Minibinder variants against a Spirulinaceae cobalamin biosynthesis protein

The target is a cobalamin biosynthesis protein from unclassified Spirulinaceae, possibly a single domain of it. The site consists mostly of loops, bordered by short stretches of strand and helix. All structures and outcomes here are computed, and none has been checked by experiment.

Target: MPSLSAVLWVGIGSQRGVAMSTLAASVQQCLQQHHLPIAVIAGLATLTSKANEPALLALSQAYGWPLLSFTAAELREIATPNPSVTVAGYTGTPSVAEAAALRAARRADPSSQLLIPKQIYRQPRSPYAVTLAIASTQRHAAGAEPSQA

Starting binder, 94 residues: SEYAKVDLEGLSDKEKKEKIEKLVDKIVEENLGYAKFEFKNKETGEVIQTVEINANDFDFEDKEEEKKFISKILVEVAKKHPEATEIEVFRLDN

At the start, the binder's third strand runs along target S84–V87, and the loop that follows lies near target S14–R16 and T93–A97. The binder's C-terminus sits by target I120 and R122. Each variant is compared with its parent, the best design up to that point, and substitutions always refer to the binder.

1. D57→E/F58→H underperforms in silico. In the parent loop, D57 hydrogen-bonds to target S84, S95 and the A97 backbone, while F58 rests against target S84, V85 and T93. The variant has no reliable docked arrangement. A longer acid may fit this polar niche poorly, but the two substitutions are not separated here.

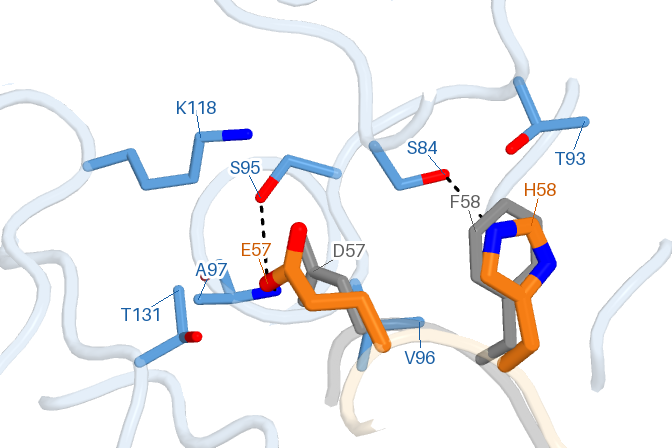
D57→E/F58→H near target S84, T93 and S95–A97, with old side chains gray, new ones orange and target residues blue. These views use one predicted model apiece and draw its polar contacts as dashes; the description keeps to bonds found in a majority of the models.

2. With D93→E, predicted affinity decreases. D93, in the C-terminal loop, forms a salt bridge with target R122. Glutamate keeps the charge but adds a methylene, and the complex can no longer be modelled with confidence, which suggests that reach matters as well as charge.

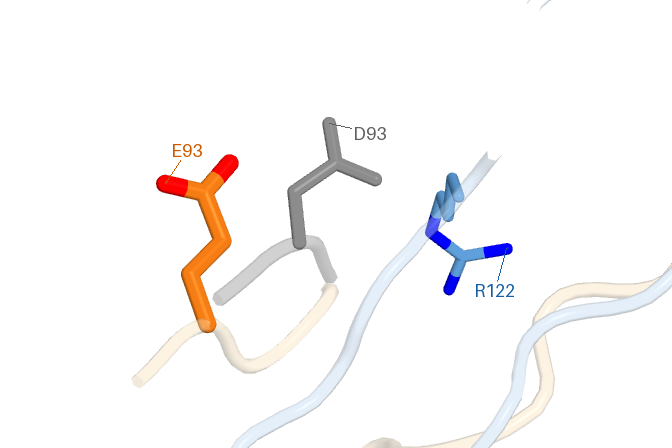
D93→E beside target R122.

3. L92→P makes the modelled interaction stronger. Proline preserves this loop position's backbone hydrogen bond to target R122 and adds contact with target I120. Its ring restricts the backbone and may hold the tail against that nonpolar side chain. Elsewhere, binder E52 gains a hydrogen bond to target T86, while binder L32 loses one to target R122. The variant becomes the parent.

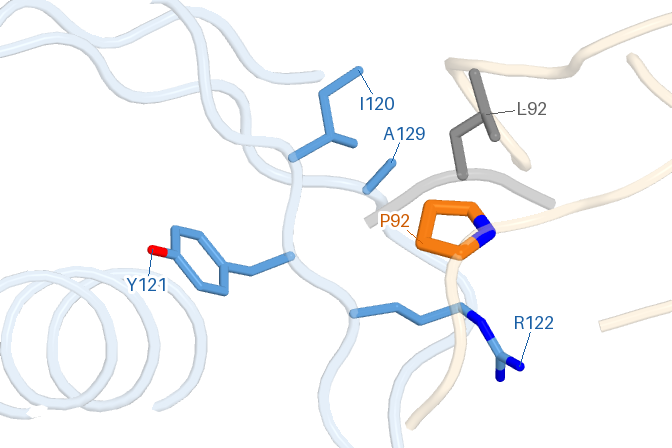
L92→P with target I120, R122 and A129, the old binder laid onto the new pose.

4. D59→Q is expected to be a much weaker binder. D59, in the loop after the third strand, forms a salt bridge with target R16 and a hydrogen bond with target S49. Glutamine is longer and neutral, and the model finds no dependable placement for the variant. Loss of the charge pairing is a plausible cause.

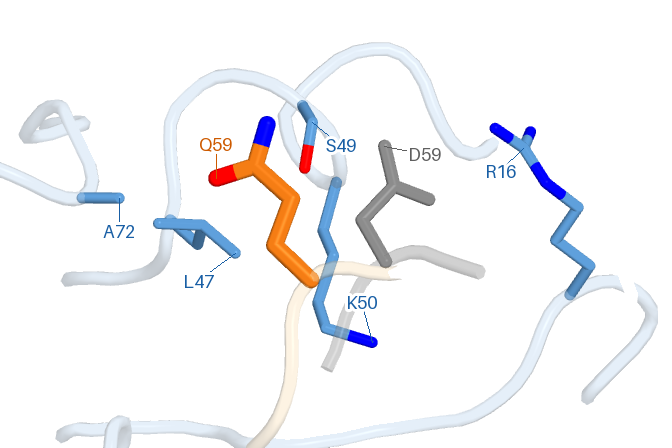
D59→Q near target R16, S49 and K50.

5. Predicted affinity falls sharply with D57→M. The parent aspartate hydrogen-bonds to target S84 and the V96 backbone and lies against target S95. Methionine is a poor substitute for a carboxylate among hydroxyl and backbone groups, which probably explains why the binding mode becomes uncertain.

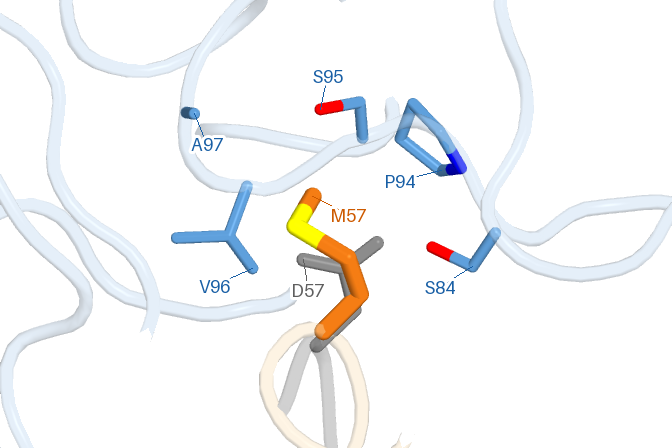
D57→M near target S84, S95 and V96, the variant laid onto the earlier design's pose.

6. The modelled interaction gets weaker with F69→Y. F69, on the second helix, touches target V85 and Y90, whereas tyrosine keeps only V85. New polar contacts appear, including one between binder E76 and target Y90, but the hydrogen bond from binder D57 to target S84 is lost. The added hydroxyl seems to suit this hydrophobic patch poorly.

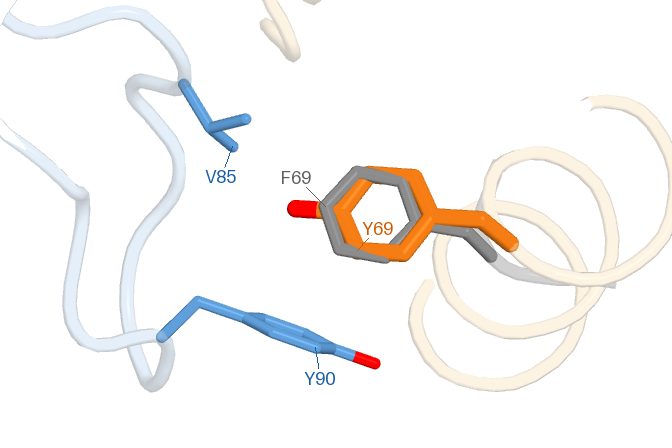
F69→Y beside target V85 and Y90.

7. D59→L underperforms the parent in silico. The salt bridge to target R16 and hydrogen bond to target S49 disappear, and the binder shifts so that leucine meets target L75, R76, P94 and V96. This new packing apparently does not compensate. Both neutral replacements fare worse, pointing to a preference for an acid here.

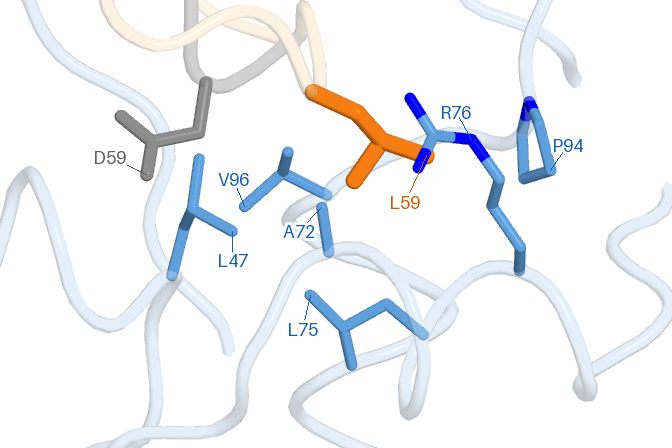
D59→L with target L75, R76, P94 and V96, the old binder laid onto the new pose.

8. With F58→H/N94→D, predicted affinity increases. Histidine stays against target S84 and T93 but gives up phenylalanine's contact with target V85 and its backbone hydrogen bond to target K50. At the C-terminus, D94 touches target R122 and P124 as N94 did, and its charge may complement the arginine. Binder N31 also gains a hydrogen bond to target Y128. Neither substitution can be credited alone, although the tolerance of H58 suggests that D57→E was the liability in variant 1. Both are carried forward.

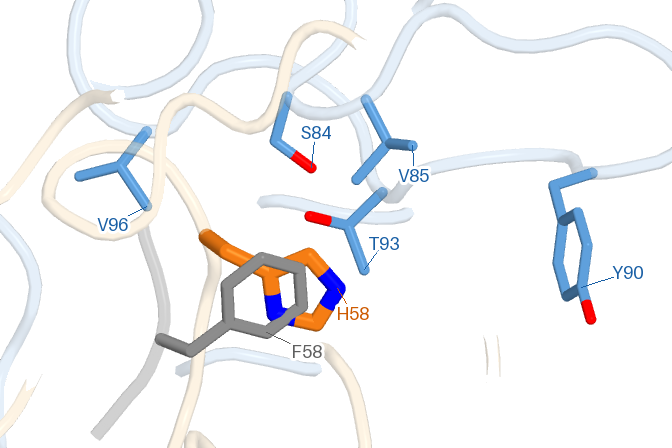
F58→H with target S84, V85 and T93.

9. N54→D outperforms its parent in silico. At the end of the third strand, aspartate retains asparagine's backbone pairing with target S84 and its hydrogen bond to target T131, and adds a salt bridge with target K118. The likely benefit is a complementary charge with almost no change in shape. Nearby, binder N56 trades hydrogen bonds to target S14 and T131 for ones to target Q15 and K50. This variant is the new parent.

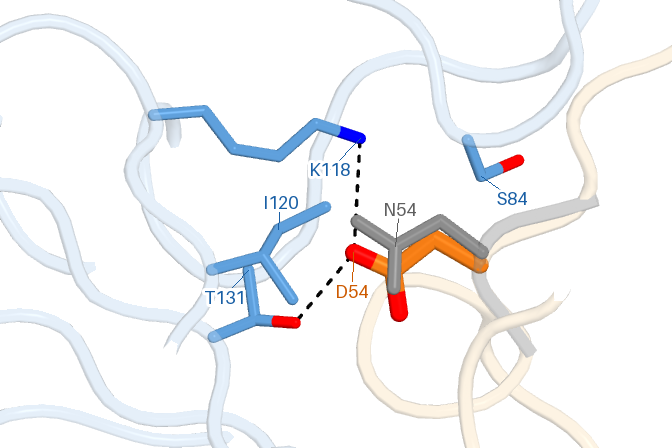
N54→D with target S84, K118 and T131.

10. Y34→D greatly weakens the modelled interaction. Y34, on the second strand, lies against target I120. Aspartate still reaches I120 and gains a salt bridge with target R122, but binder N31 loses its contacts with target Q15 and its hydrogen bond to target Y128, and binder L32 no longer pairs with the target A129 backbone. The large ring may support this whole edge of the interface in a way that a charge pair cannot.

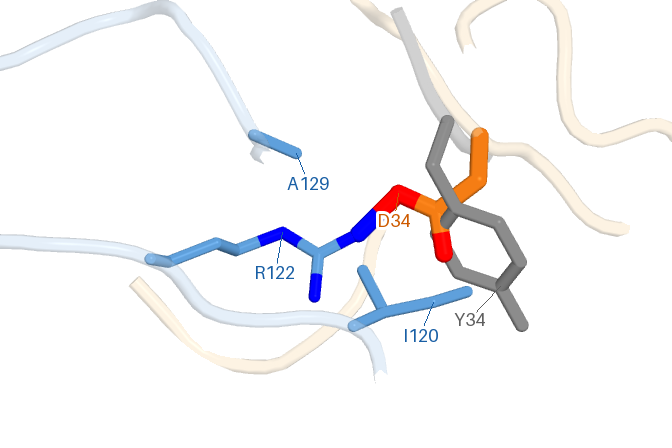
Y34→D near target I120, R122 and A129.

11. Q49→E/E61→K leaves predicted affinity about the same. On the third strand, E49 keeps glutamine's contact with target V87 and adds a hydrogen bond to the target A88 backbone. Loop residue E61 only grazes target R16, and K61 has no lasting partner. Both positions look peripheral, though opposing effects could cancel. The parent is retained.

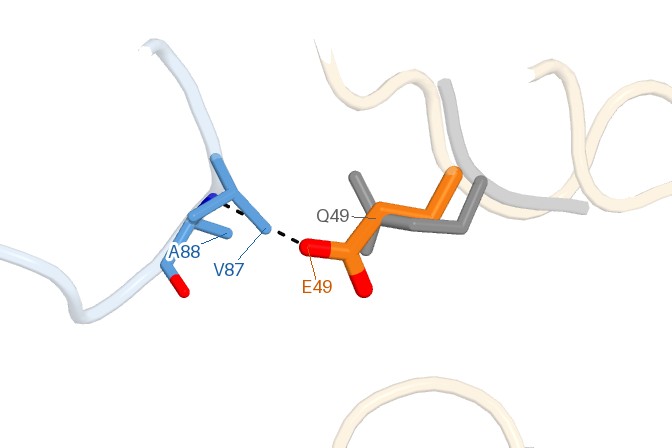
Q49→E beside target V87 and A88.

12. N31→L is expected to be a weaker binder. Loop residue N31 sits against target Q15 and Y128 and hydrogen-bonds to the latter, while leucine merely brushes target P127. Binder L32 picks up contacts with target P127 and Y128, but these apparently do not replace what the polar amide provided.

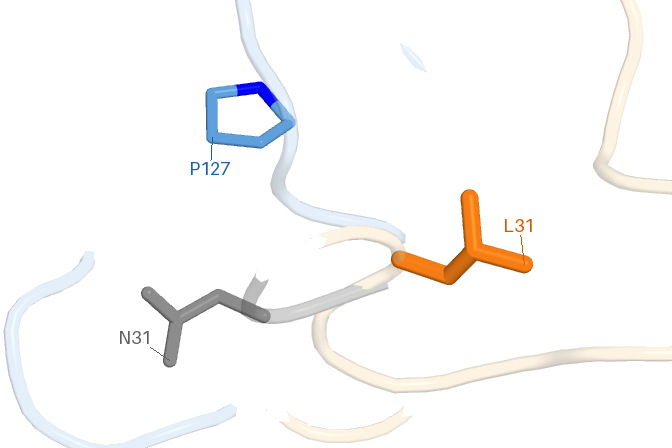
N31→L near target P127, the old binder laid onto the new pose.

13. F60→S/P92→Q underperforms by a wide margin in silico. Neither residue at loop position 60 engages the target steadily. P92 touches target I120, R122 and A129 and makes a backbone hydrogen bond to R122, but glutamine keeps only the I120 contact. Binder N31 and L32 also lose hydrogen bonds to the target. A more flexible tail would be consistent with variant 3, but removing F60 could also disturb the binder's own packing.

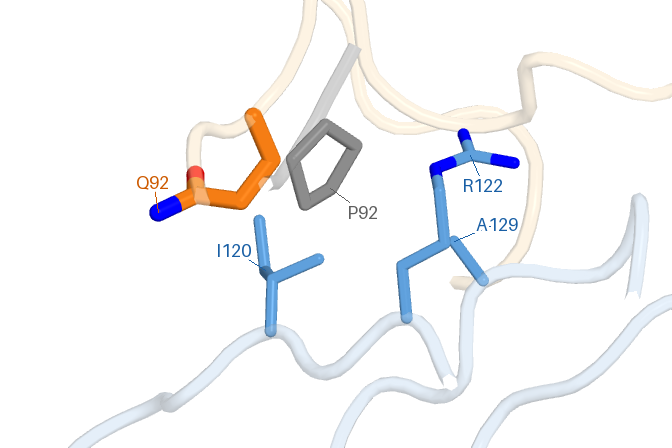
P92→Q with target I120, R122 and A129.

14. With E66→N, the modelled interaction gets much weaker. E66, on the second helix, has only marginal contact with target Q15, and asparagine has no persistent contact. Binder F69 loses target Y90, and binder P92 loses its packing against target R122. The local contacts do not explain so large an effect.

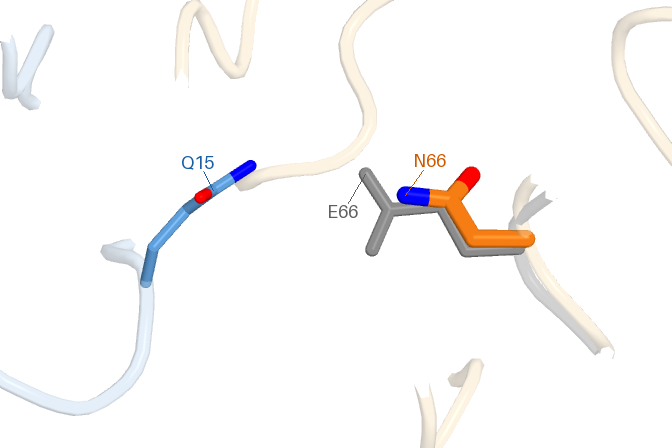
E66→N near target Q15.

15. E66→K produces a large decrease in predicted affinity. Lysine gains a hydrogen bond to target Q15, yet binder N31 loses its contact with Q15 and its hydrogen bond to target Y128, and binder F69 again loses target Y90. Both replacements remove a negative charge, so E66 may contribute through longer-range attraction or by stabilizing the binder.

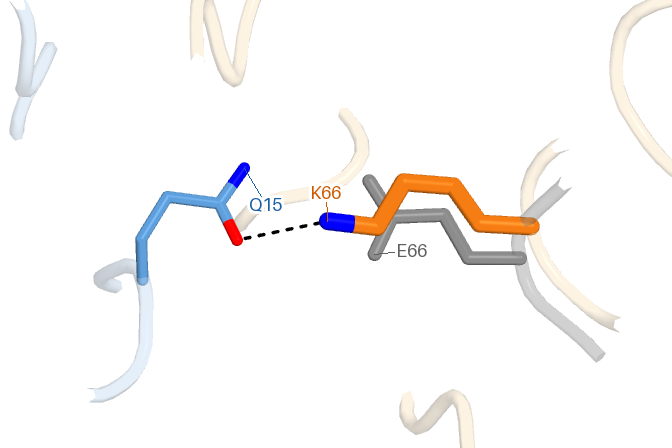
E66→K near target Q15.

16. D13→L/V24→A performs about as well as the parent in silico. Both positions are on the first helix and have no sustained target contact before or after substitution. Elsewhere, binder I73 gains contact with target Y90, and binder D57 loses its backbone pairing with target V96. The pair is not kept.

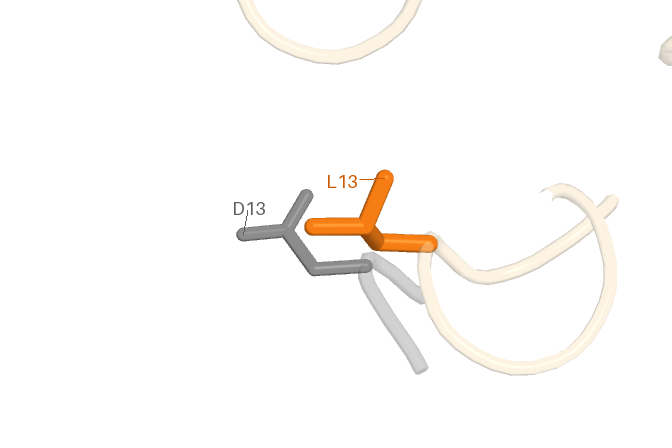
D13→L, with no target residue close enough to be drawn.

17. The modelled interaction is essentially unchanged by D13→L/Q49→E. L13 remains away from the target, and E49 hydrogen-bonds to the target A88 backbone but this time loses contact with target V87. As in variant 11, the extra hydrogen bond brings no evident advantage, and the parent stands.

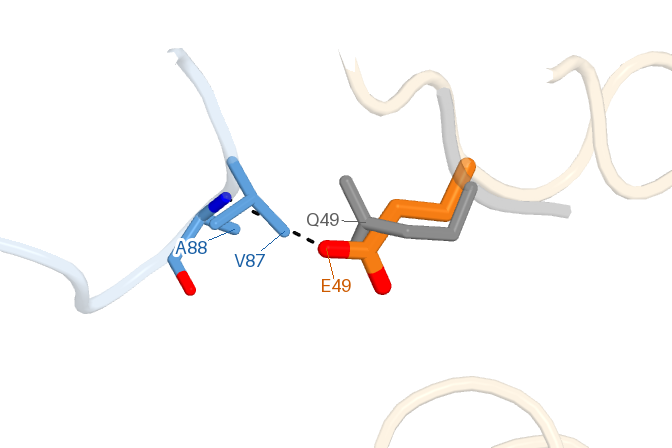
Q49→E next to target V87 and A88.

18. V51→L/D57→Y is expected to be a far weaker binder. In the parent, V51 on the third strand touches target V87. D57 hydrogen-bonds to target S95 and the backbone of V96 and A97, and forms a salt bridge with target K118. The variant yields no trustworthy pose. A bulky, neutral ring in this niche is the likelier cause, given the other results at position 57, but V51→L is not tested alone.

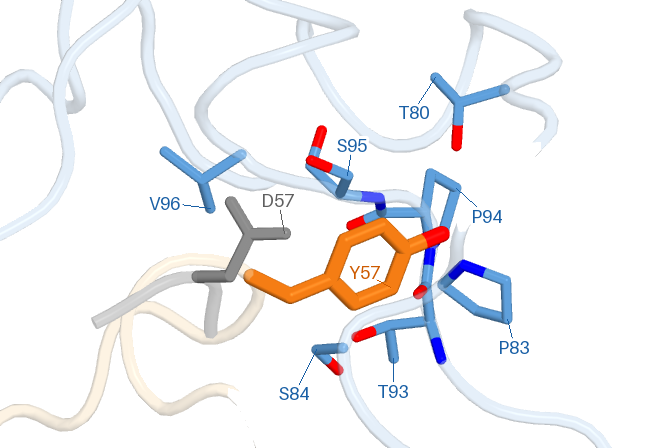
D57→Y near target S84 and T93–V96, the variant laid onto the earlier design's pose.

The best design overall is variant 9, which carries N54→D/F58→H/L92→P/N94→D. It far outperforms the starting binder in silico, and its interface is predicted with confidence.

Final binder: SEYAKVDLEGLSDKEKKEKIEKLVDKIVEENLGYAKFEFKNKETGEVIQTVEIDANDHDFEDKEEEKKFISKILVEVAKKHPEATEIEVFRPDD

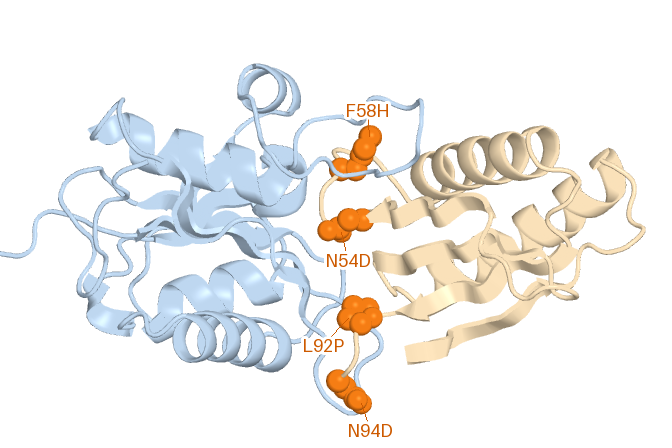
The final complex, with the target pale blue, the binder pale orange and side chains that differ from the start as orange spheres.

The predictions favor a binder whose third strand pairs with target S84 and T86 and leads into a loop rich in short acids. Binder D54 meets target K118 and T131, and D57 fits against target S95–A97 and K118. Binder D59 also does best as an acid, with its partner changing from target R16 at the start to target R76 in the final model. Around these, the models favor nonpolar bulk, with binder F69 against target V85 and Y90 and the ring of binder Y34 against target I120. They also favor a polar N31 beside target Y128, and a tail with P92 and D93 near target I120 and R122. Binder H58 and D94 are supported only as a pair, and E66 is worth keeping although its role is unclear.

The substitutions to avoid, on these predictions, are those that lengthen or neutralize binder D57 or D59, lengthen D93, remove the charge of E66, add a hydroxyl to F69 or make position 31 hydrophobic. Binder positions 13, 24, 49 and 61 appear tolerant in the combinations tried. A new salt bridge or hydrogen bond is not enough by itself: the models reward the one at position 54, where shape and key contacts are preserved, but not those at 34 or 66, where contacts elsewhere are lost.